# Minibinder variants against a TlpA family protein disulfide reductase

The target is a TlpA family protein disulfide reductase from Comamonadaceae.

Target sequence: MPPNRRRCLQLLAGALGGTWGSHALAREATASPPAQVVGRLAPWPARQATPALKALALDGHSRSLPDFAGAPLILNFWATYCAPCRLEMPQFNQLLVRHQARGLRVLAVNHGEMPARVLQFLQTVPFHGDVLLDRSQTQLPAWGGMALPTSFVIDAQGRARFWHMGEIDWLGADVQAALQTVLQG

Starting minibinder: MSEGRDRRLYIIRFSNGQVHLLAVEDGEVIYAFYFKSLEDMYRYFEENPSFFEPFEWGDTYERDEQ

The predicted pose of the binder on its target:
Amino acid sequence: MPPNRRRCLQLLAGALGGTWGSHALAREATASPPAQVVGRLAPWPARQATPALKALALDGHSRSLPDFAGAPLILNFWATYCAPCRLEMPQFNQLLVRHQARGLRVLAVNHGEMPARVLQFLQTVPFHGDVLLDRSQTQLPAWGGMALPTSFVIDAQGRARFWHMGEIDWLGADVQAALQTVLQG
Amino acid sequence: MSEGRDRRLYIIRFSNGQVHLLAVEDGEVIYAFYFKSLEDMYRYFEENPSFFEPFEWGDTYERDEQ
Repeated sequence: MPPNRRRCLQLLAGALGGTWGSHALAREATASPPAQVVGRLAPWPARQATPALKALALDGHSRSLPDFAGAPLILNFWATYCAPCRLEMPQFNQLLVRHQARGLRVLAVNHGEMPARVLQFLQTVPFHGDVLLDRSQTQLPAWGGMALPTSFVIDAQGRARFWHMGEIDWLGADVQAALQTVLQG
Repeated sequence: MSEGRDRRLYIIRFSNGQVHLLAVEDGEVIYAFYFKSLEDMYRYFEENPSFFEPFEWGDTYERDEQ
């Protein structure tokens, strides 16, 4: 039974007393929440404008969507502590190889973490796409997202075509079919 | 492959009023939500009641503004 709003606030105020504990969030998982749209890219609403994107690359240079125009793009929001975000990275590497001839780019926007943490993580987890930093955590909400992982598929003209909140099997048939509609041309 | 997966929700409250909600299954964060306030988080629960039904409440953490 979900807690009601008033009871949850009372429990937080009373039970914790303004103190906190440290918890290790250690192990990888592949599960997705059962109540959400799972495993399928949803169409981006045709009449909704594509939001802007602006964030720093790991080299300190600013990047925006026009820097990636002319080829299809997967825009992915992630963090190092997000297990399904980590599980998607090898899949993105495979897509980059598979669709290299079409110029596919994968742009992984880190949500709120320090550059040193992101760099340290990438030394141990191979990722061959582009990495941007959104330390102020402003870019995901601008795209209408509220959770990690969240991804968007953008066509060569810079128009958002699909999106998904949560883990997705990027190598699965349904996702590949949607990607093919963006990869043509 | 346990039928009794340990599924917990952890709240991180920031001094600026923001709330991060971590959905954790068997010790791994499987979702991270970012709300502007506790009120926005509870509105999301009211609009998506079945999404969070499998989870129990875990500990709550307080942090300074990021």

All structures here are computed, and the effects on binding are predictions that have not been tested by experiment.

1. The first candidate, I30V/Y61R/E62K, ranks worse than the starting sequence, which remains the working design. Binder I30, on strand 3, only grazes target P84, L148 and P149, while Y61 and E62 on binder strand 4 have no steady partner. The candidate cannot be placed reliably on the target, so the effect of shortening position 30 cannot be separated from that of the added positive charge.

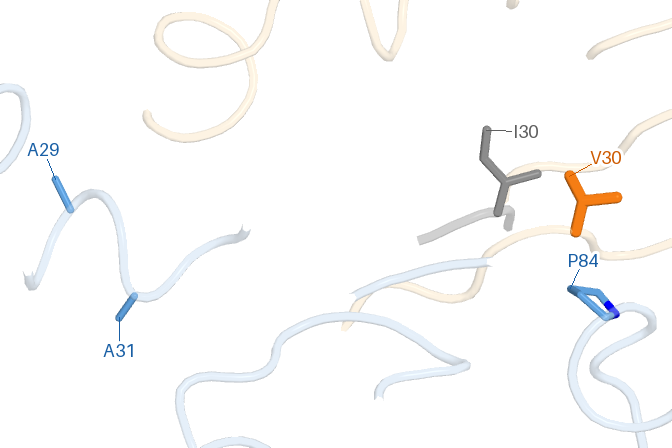
I30V near target A29, A31 and P84, with the old side chain in gray, the new one in orange and target residues in blue. Dashes in these pictures mark polar contacts in a single prediction; only those that persist from model to model count as bonds in the text.

2. Y42Q leaves the ranking about where it was and is not kept. The tyrosine, on binder helix 1, rests against target C8 and L9, whereas glutamine only brushes target L9 and L12 in a shifted pose. This aromatic contact near the target's N-terminus appears to contribute little.

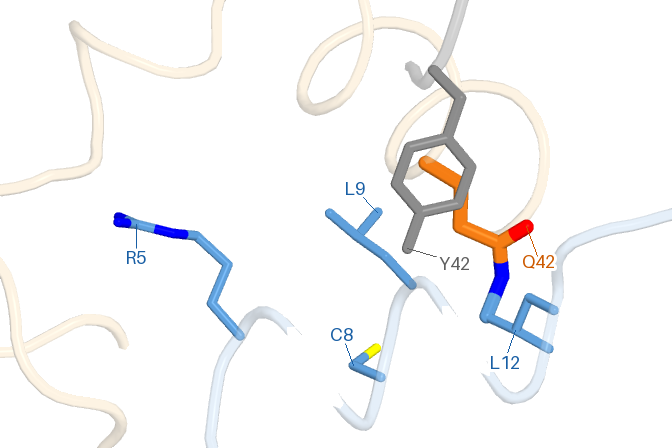
Y42Q with target R5, C8, L9 and L12.

3. Y44A/N48H/R63W is expected to be a weaker binder. Of the three binder residues, only Y44 on helix 1 has a steady contact, against target M146. Alanine removes the ring that covers this methionine, a plausible cost, but the new pose is uncertain and the other two mutations may contribute.

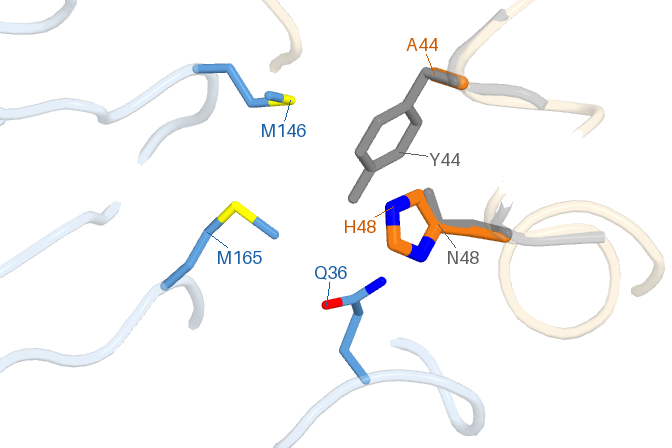
Y44A/N48H overlaid on the earlier design's pose, with target Q36, M146 and M165.

4. Together, E25K/A32G/Q66R are expected to hurt. In the working design, A32 lies against target L148 and shares a backbone hydrogen bond with it, Q66 hydrogen-bonds to target Q137, and E25 has no lasting contact. Glycine lacks the methyl group and tends to loosen a strand, which could weaken the pairing. No dependable pose is available to test that reading.

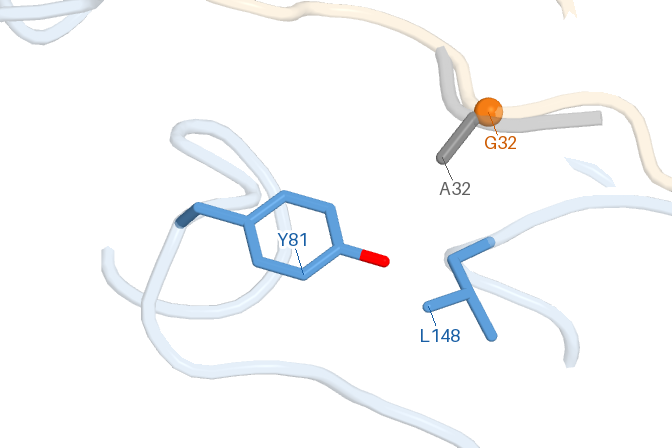
A32G overlaid on the earlier design's pose, with target Y81 and L148.

5. With V29I, predicted binding is essentially unchanged, and valine stays. Both residues make a backbone hydrogen bond from binder strand 3 to target A83, and isoleucine also reaches target Y81 as the pose adjusts. The backbone link, which either residue can supply, may matter more than the extra carbon.

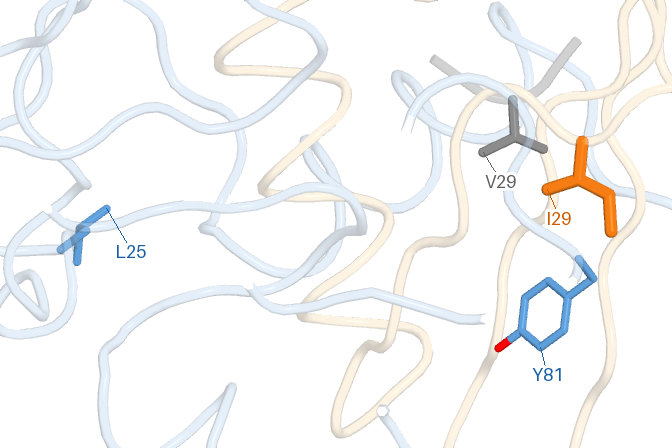
V29I with target L25 and Y81.

6. Y34F is expected to be a far stronger binder and becomes the working design. The tyrosine on strand 3 hydrogen-bonds to target Y81, sits against target H111 and L148, and pairs its backbone with target M146. Phenylalanine gives up the bond to Y81, keeps the rest and adds target L140 and A147. In the shifted pose, binder A32 also meets target Y81. This largely nonpolar pocket probably suits a plain ring better than one whose hydroxyl takes up room and must shed water to enter.

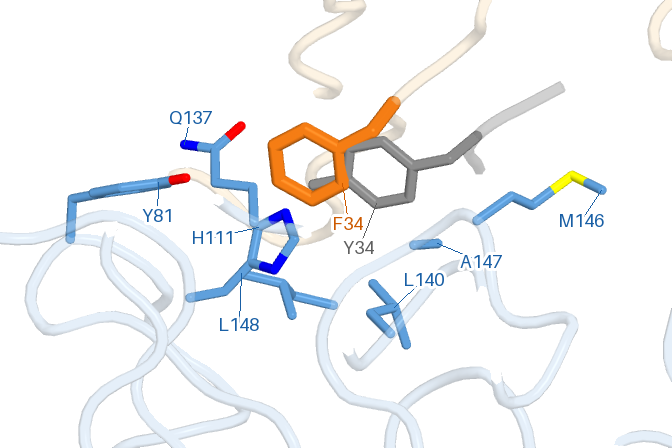
Y34F among target Y81, H111, L140, M146, A147 and L148.

7. Y31F/F34W/F55M ranks far worse than the working design. Before the change, binder Y31 lies on target G166, binder F55 skims target R5, and binder F34 fills the pocket of target H111, L140, A147 and L148. Tryptophan may be too large for that pocket, although three simultaneous mutations and an unresolved pose leave the cause open.

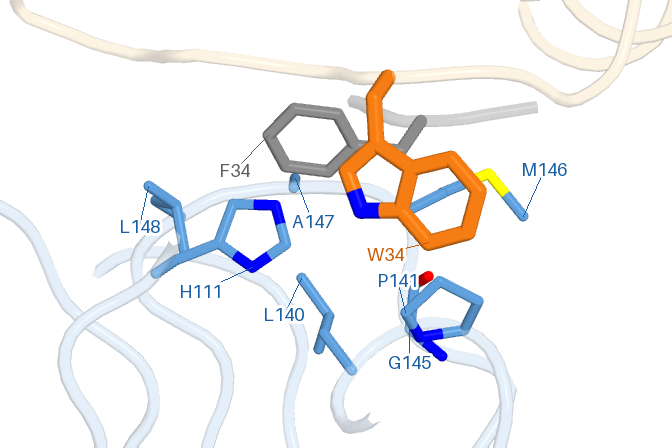
F34W among target H111, L140, M146, A147 and L148.

8. On its own, I30L is expected to hurt. Leucine makes the same glancing contacts as isoleucine with target P84, L148 and P149, though the pose moves, so the contacts do not explain the result. One possibility is that isoleucine's combination of size and beta-branching better supports binder strand 3.

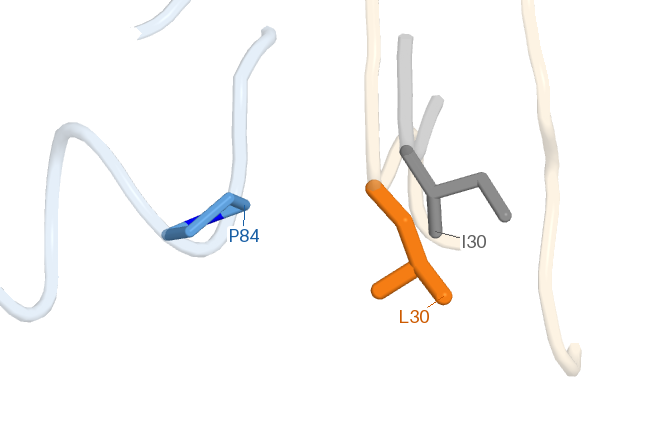
I30L beside target P84.

9. A much weaker binder is predicted for A32M/F33A/W57F. In the working design, A32 fits against target Y81 and L148, F33 covers target A147, and the loop residue W57 lies along target N4, R5 and C8. The candidate has no trustworthy pose. Adding bulk at position 32 while removing it at 33 could spoil the strand's fit, but no mutation is isolated here.

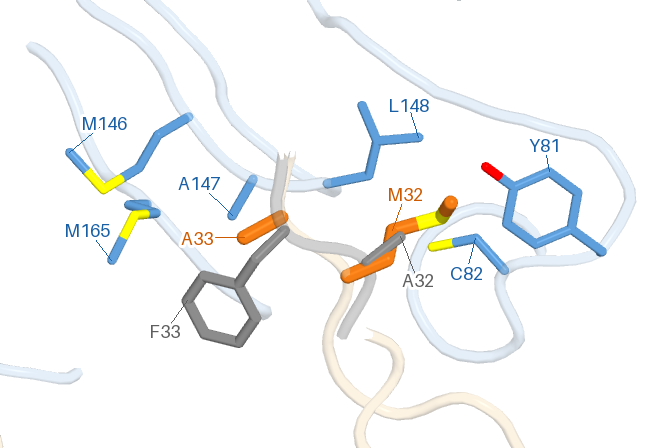
A32M/F33A overlaid on the earlier design's pose, with target Y81, C82, M146, A147 and L148.

10. F33V/W57M/Q66Y ranks worse. Binder position 33 trades target A147 for M146, position 57 retains only target C8, and position 66 loses its hydrogen bond to target Q137. As the pose shifts, binder Y31 gains target A147, but binder A32 no longer nestles against target Y81 and L148. Thinner packing overall may be responsible, with each mutation's share unknown.

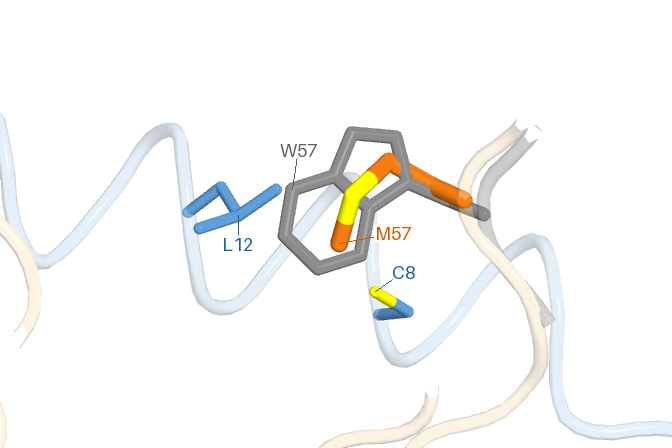
W57M with target C8 and L12, the old binder overlaid on the new pose.

11. E47Q is expected neither to help nor to hurt and is not adopted. The pose moves, but neither glutamate nor glutamine at this helix 1 position holds a contact with the target, so the charge seems dispensable.

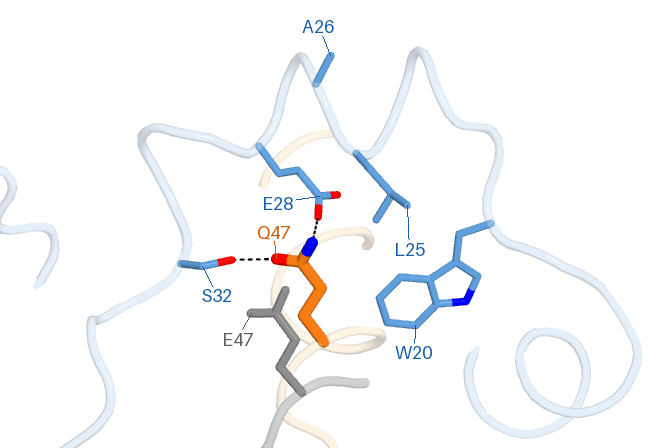
Binder E47Q with target W20, L25, A26, E28 and S32.

12. The single mutation F33W is expected to give a weaker binder. Tryptophan still rests on target A147, as phenylalanine does, but the binder repositions. Its A32 loses packing against target Y81 and L148, and its Q66 loses the hydrogen bond to target Q137. The larger ring finds no new partner and may disturb how strand 3 sits.

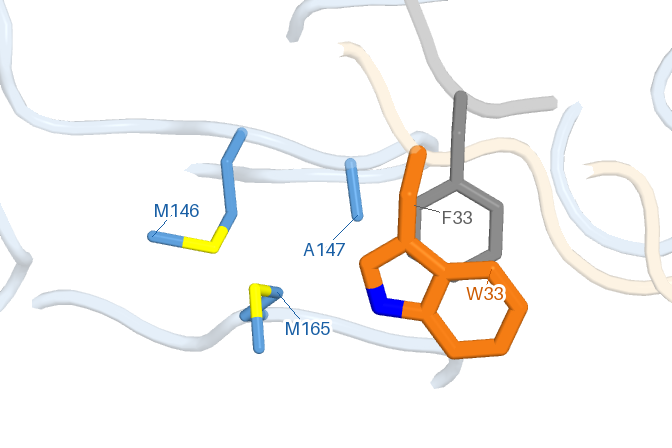
F33W with target M146, A147 and M165.

13. R43K ranks level with the working design, which keeps its arginine. That helix 1 residue lightly touches target E28, while lysine has no steady contact. The hydrogen bond between binder Q66 and target Q137 disappears in the shifted pose, suggesting that losing this bond alone costs little.

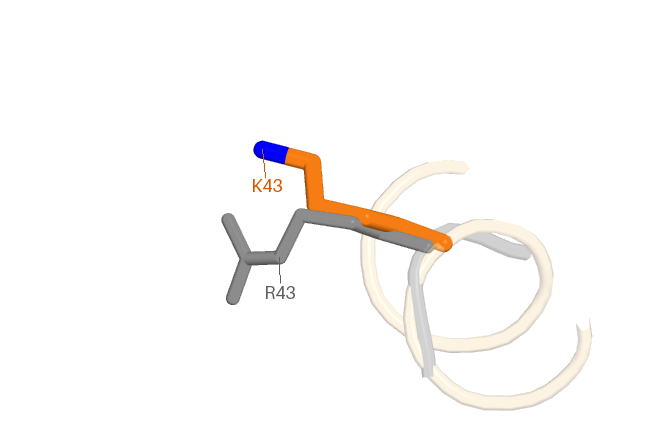
R43K with the old binder overlaid on the new pose and no target residue close enough to draw.

14. Y31T makes no appreciable difference to the ranking and is left out. Tyrosine on strand 3 lies against target G166, whereas threonine only grazes target A147 and L148. The pose changes, and binder A32 loses its packing on target Y81 and L148. Threonine's preference for strands may compensate, or those contacts may be minor. Either way, lost A32 packing seems insufficient by itself to explain candidates 10 and 12.

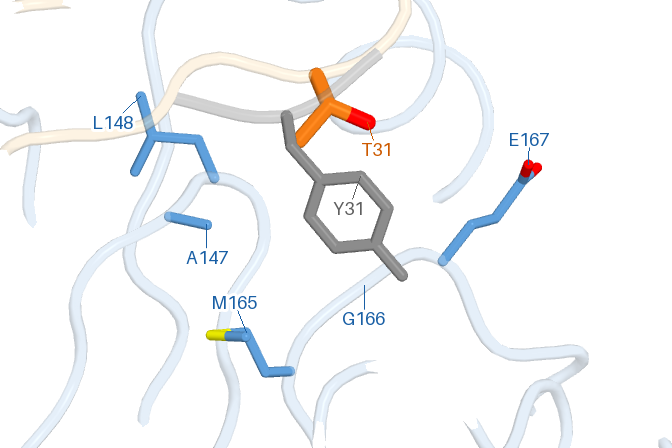
Y31T with target A147, L148, M165, G166 and E167.

15. Q18R/W57F/D59Y is expected to help, and all three mutations enter the working design. In the binder loop, W57 contacts target N4, R5 and C8, while F57 contacts target R5, C8 and L9. Binder positions 18 and 59 have no steady contact before or after, and the shifted pose drops the bond from binder Q66 to target Q137. The smaller ring may suit the nonpolar surface of target C8 and L9, but the gain can be assigned only to the set.

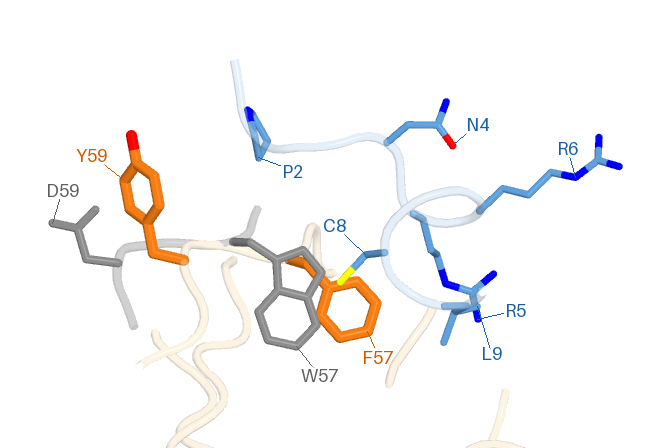
W57F/D59Y with target N4, R5, C8 and L9.

16. F45I ranks better and is carried forward. Neither side chain at this helix 1 position steadily engages the target, but the pose shifts and binder Y31 gains contact with target M165. The benefit is presumably indirect, perhaps through the way the helix supports the binder's strands.

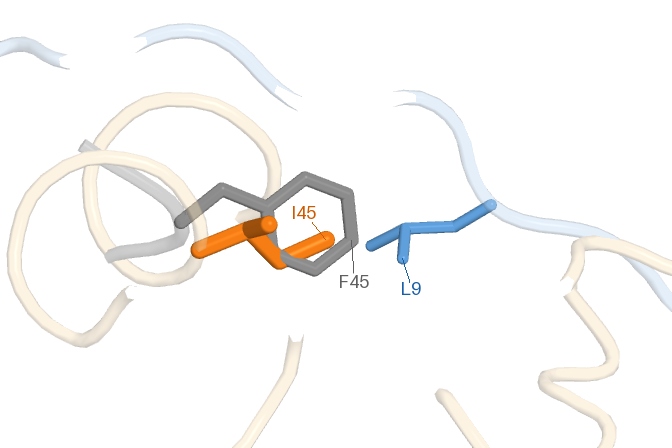
F45I near target L9, the old binder overlaid on the new pose.

17. Y59D, which restores the starting residue, ranks about the same, so the working design keeps Y59. The pose moves, but neither residue in this binder loop holds a target contact. This suggests that the gain in candidate 15 comes from Q18R, W57F or both.

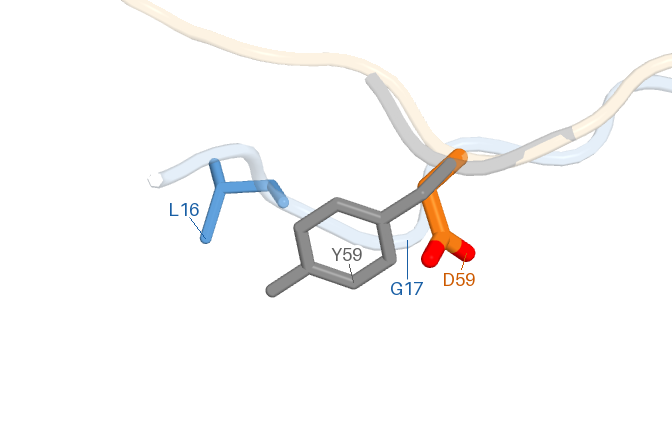
Y59D near target L16 and G17, the old binder overlaid on the new pose.

The best-ranked design is candidate 16, which carries Q18R/Y34F/F45I/W57F/D59Y. It is expected to be a far stronger binder than the start, and its interface is modeled with confidence.

Final sequence: MSEGRDRRLYIIRFSNGRVHLLAVEDGEVIYAFFFKSLEDMYRYIEENPSFFEPFEFGYTYERDEQ

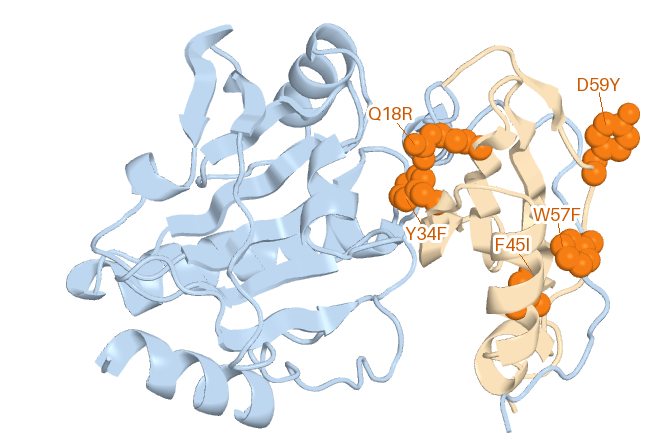
The whole final complex, with the target in pale blue, the binder in pale orange and side chains that differ from the start as orange spheres.

For this target, the predictions favor an interface carried by binder strand 3, with backbone hydrogen bonds from V29, A32 and F34 to target A83, L148 and M146, respectively. The clearest preference is for phenylalanine over tyrosine at binder position 34, placing a nonpolar ring among target H111, L140, A147 and L148. On the same strand, isoleucine is favored over leucine at 30 and phenylalanine over tryptophan at 33. Alanine appears to suit 32, though its replacements occur only in combinations. Position 29 tolerates isoleucine, and 31 tolerates threonine.

Around this core in the final model, binder E28 forms a salt bridge with target R86, binder F35 and Y44 cover target M146, and binder Q66 hydrogen-bonds to target Q137. Binder E46 meets target R5, and binder Y61 lies on target L11, L12 and A13. None of these binder residues is varied alone. The predictions also favor isoleucine at 45 and the set containing R18 and F57, although these are not among the final model's main contacts.

The predictions argue against a hydroxyl on the ring at binder position 34 and extra bulk at 33. Less certainly, because the evidence comes from combined mutations, they also disfavor tryptophan at 34, glycine or methionine at 32, and removing the aromatic rings at 33 and 44.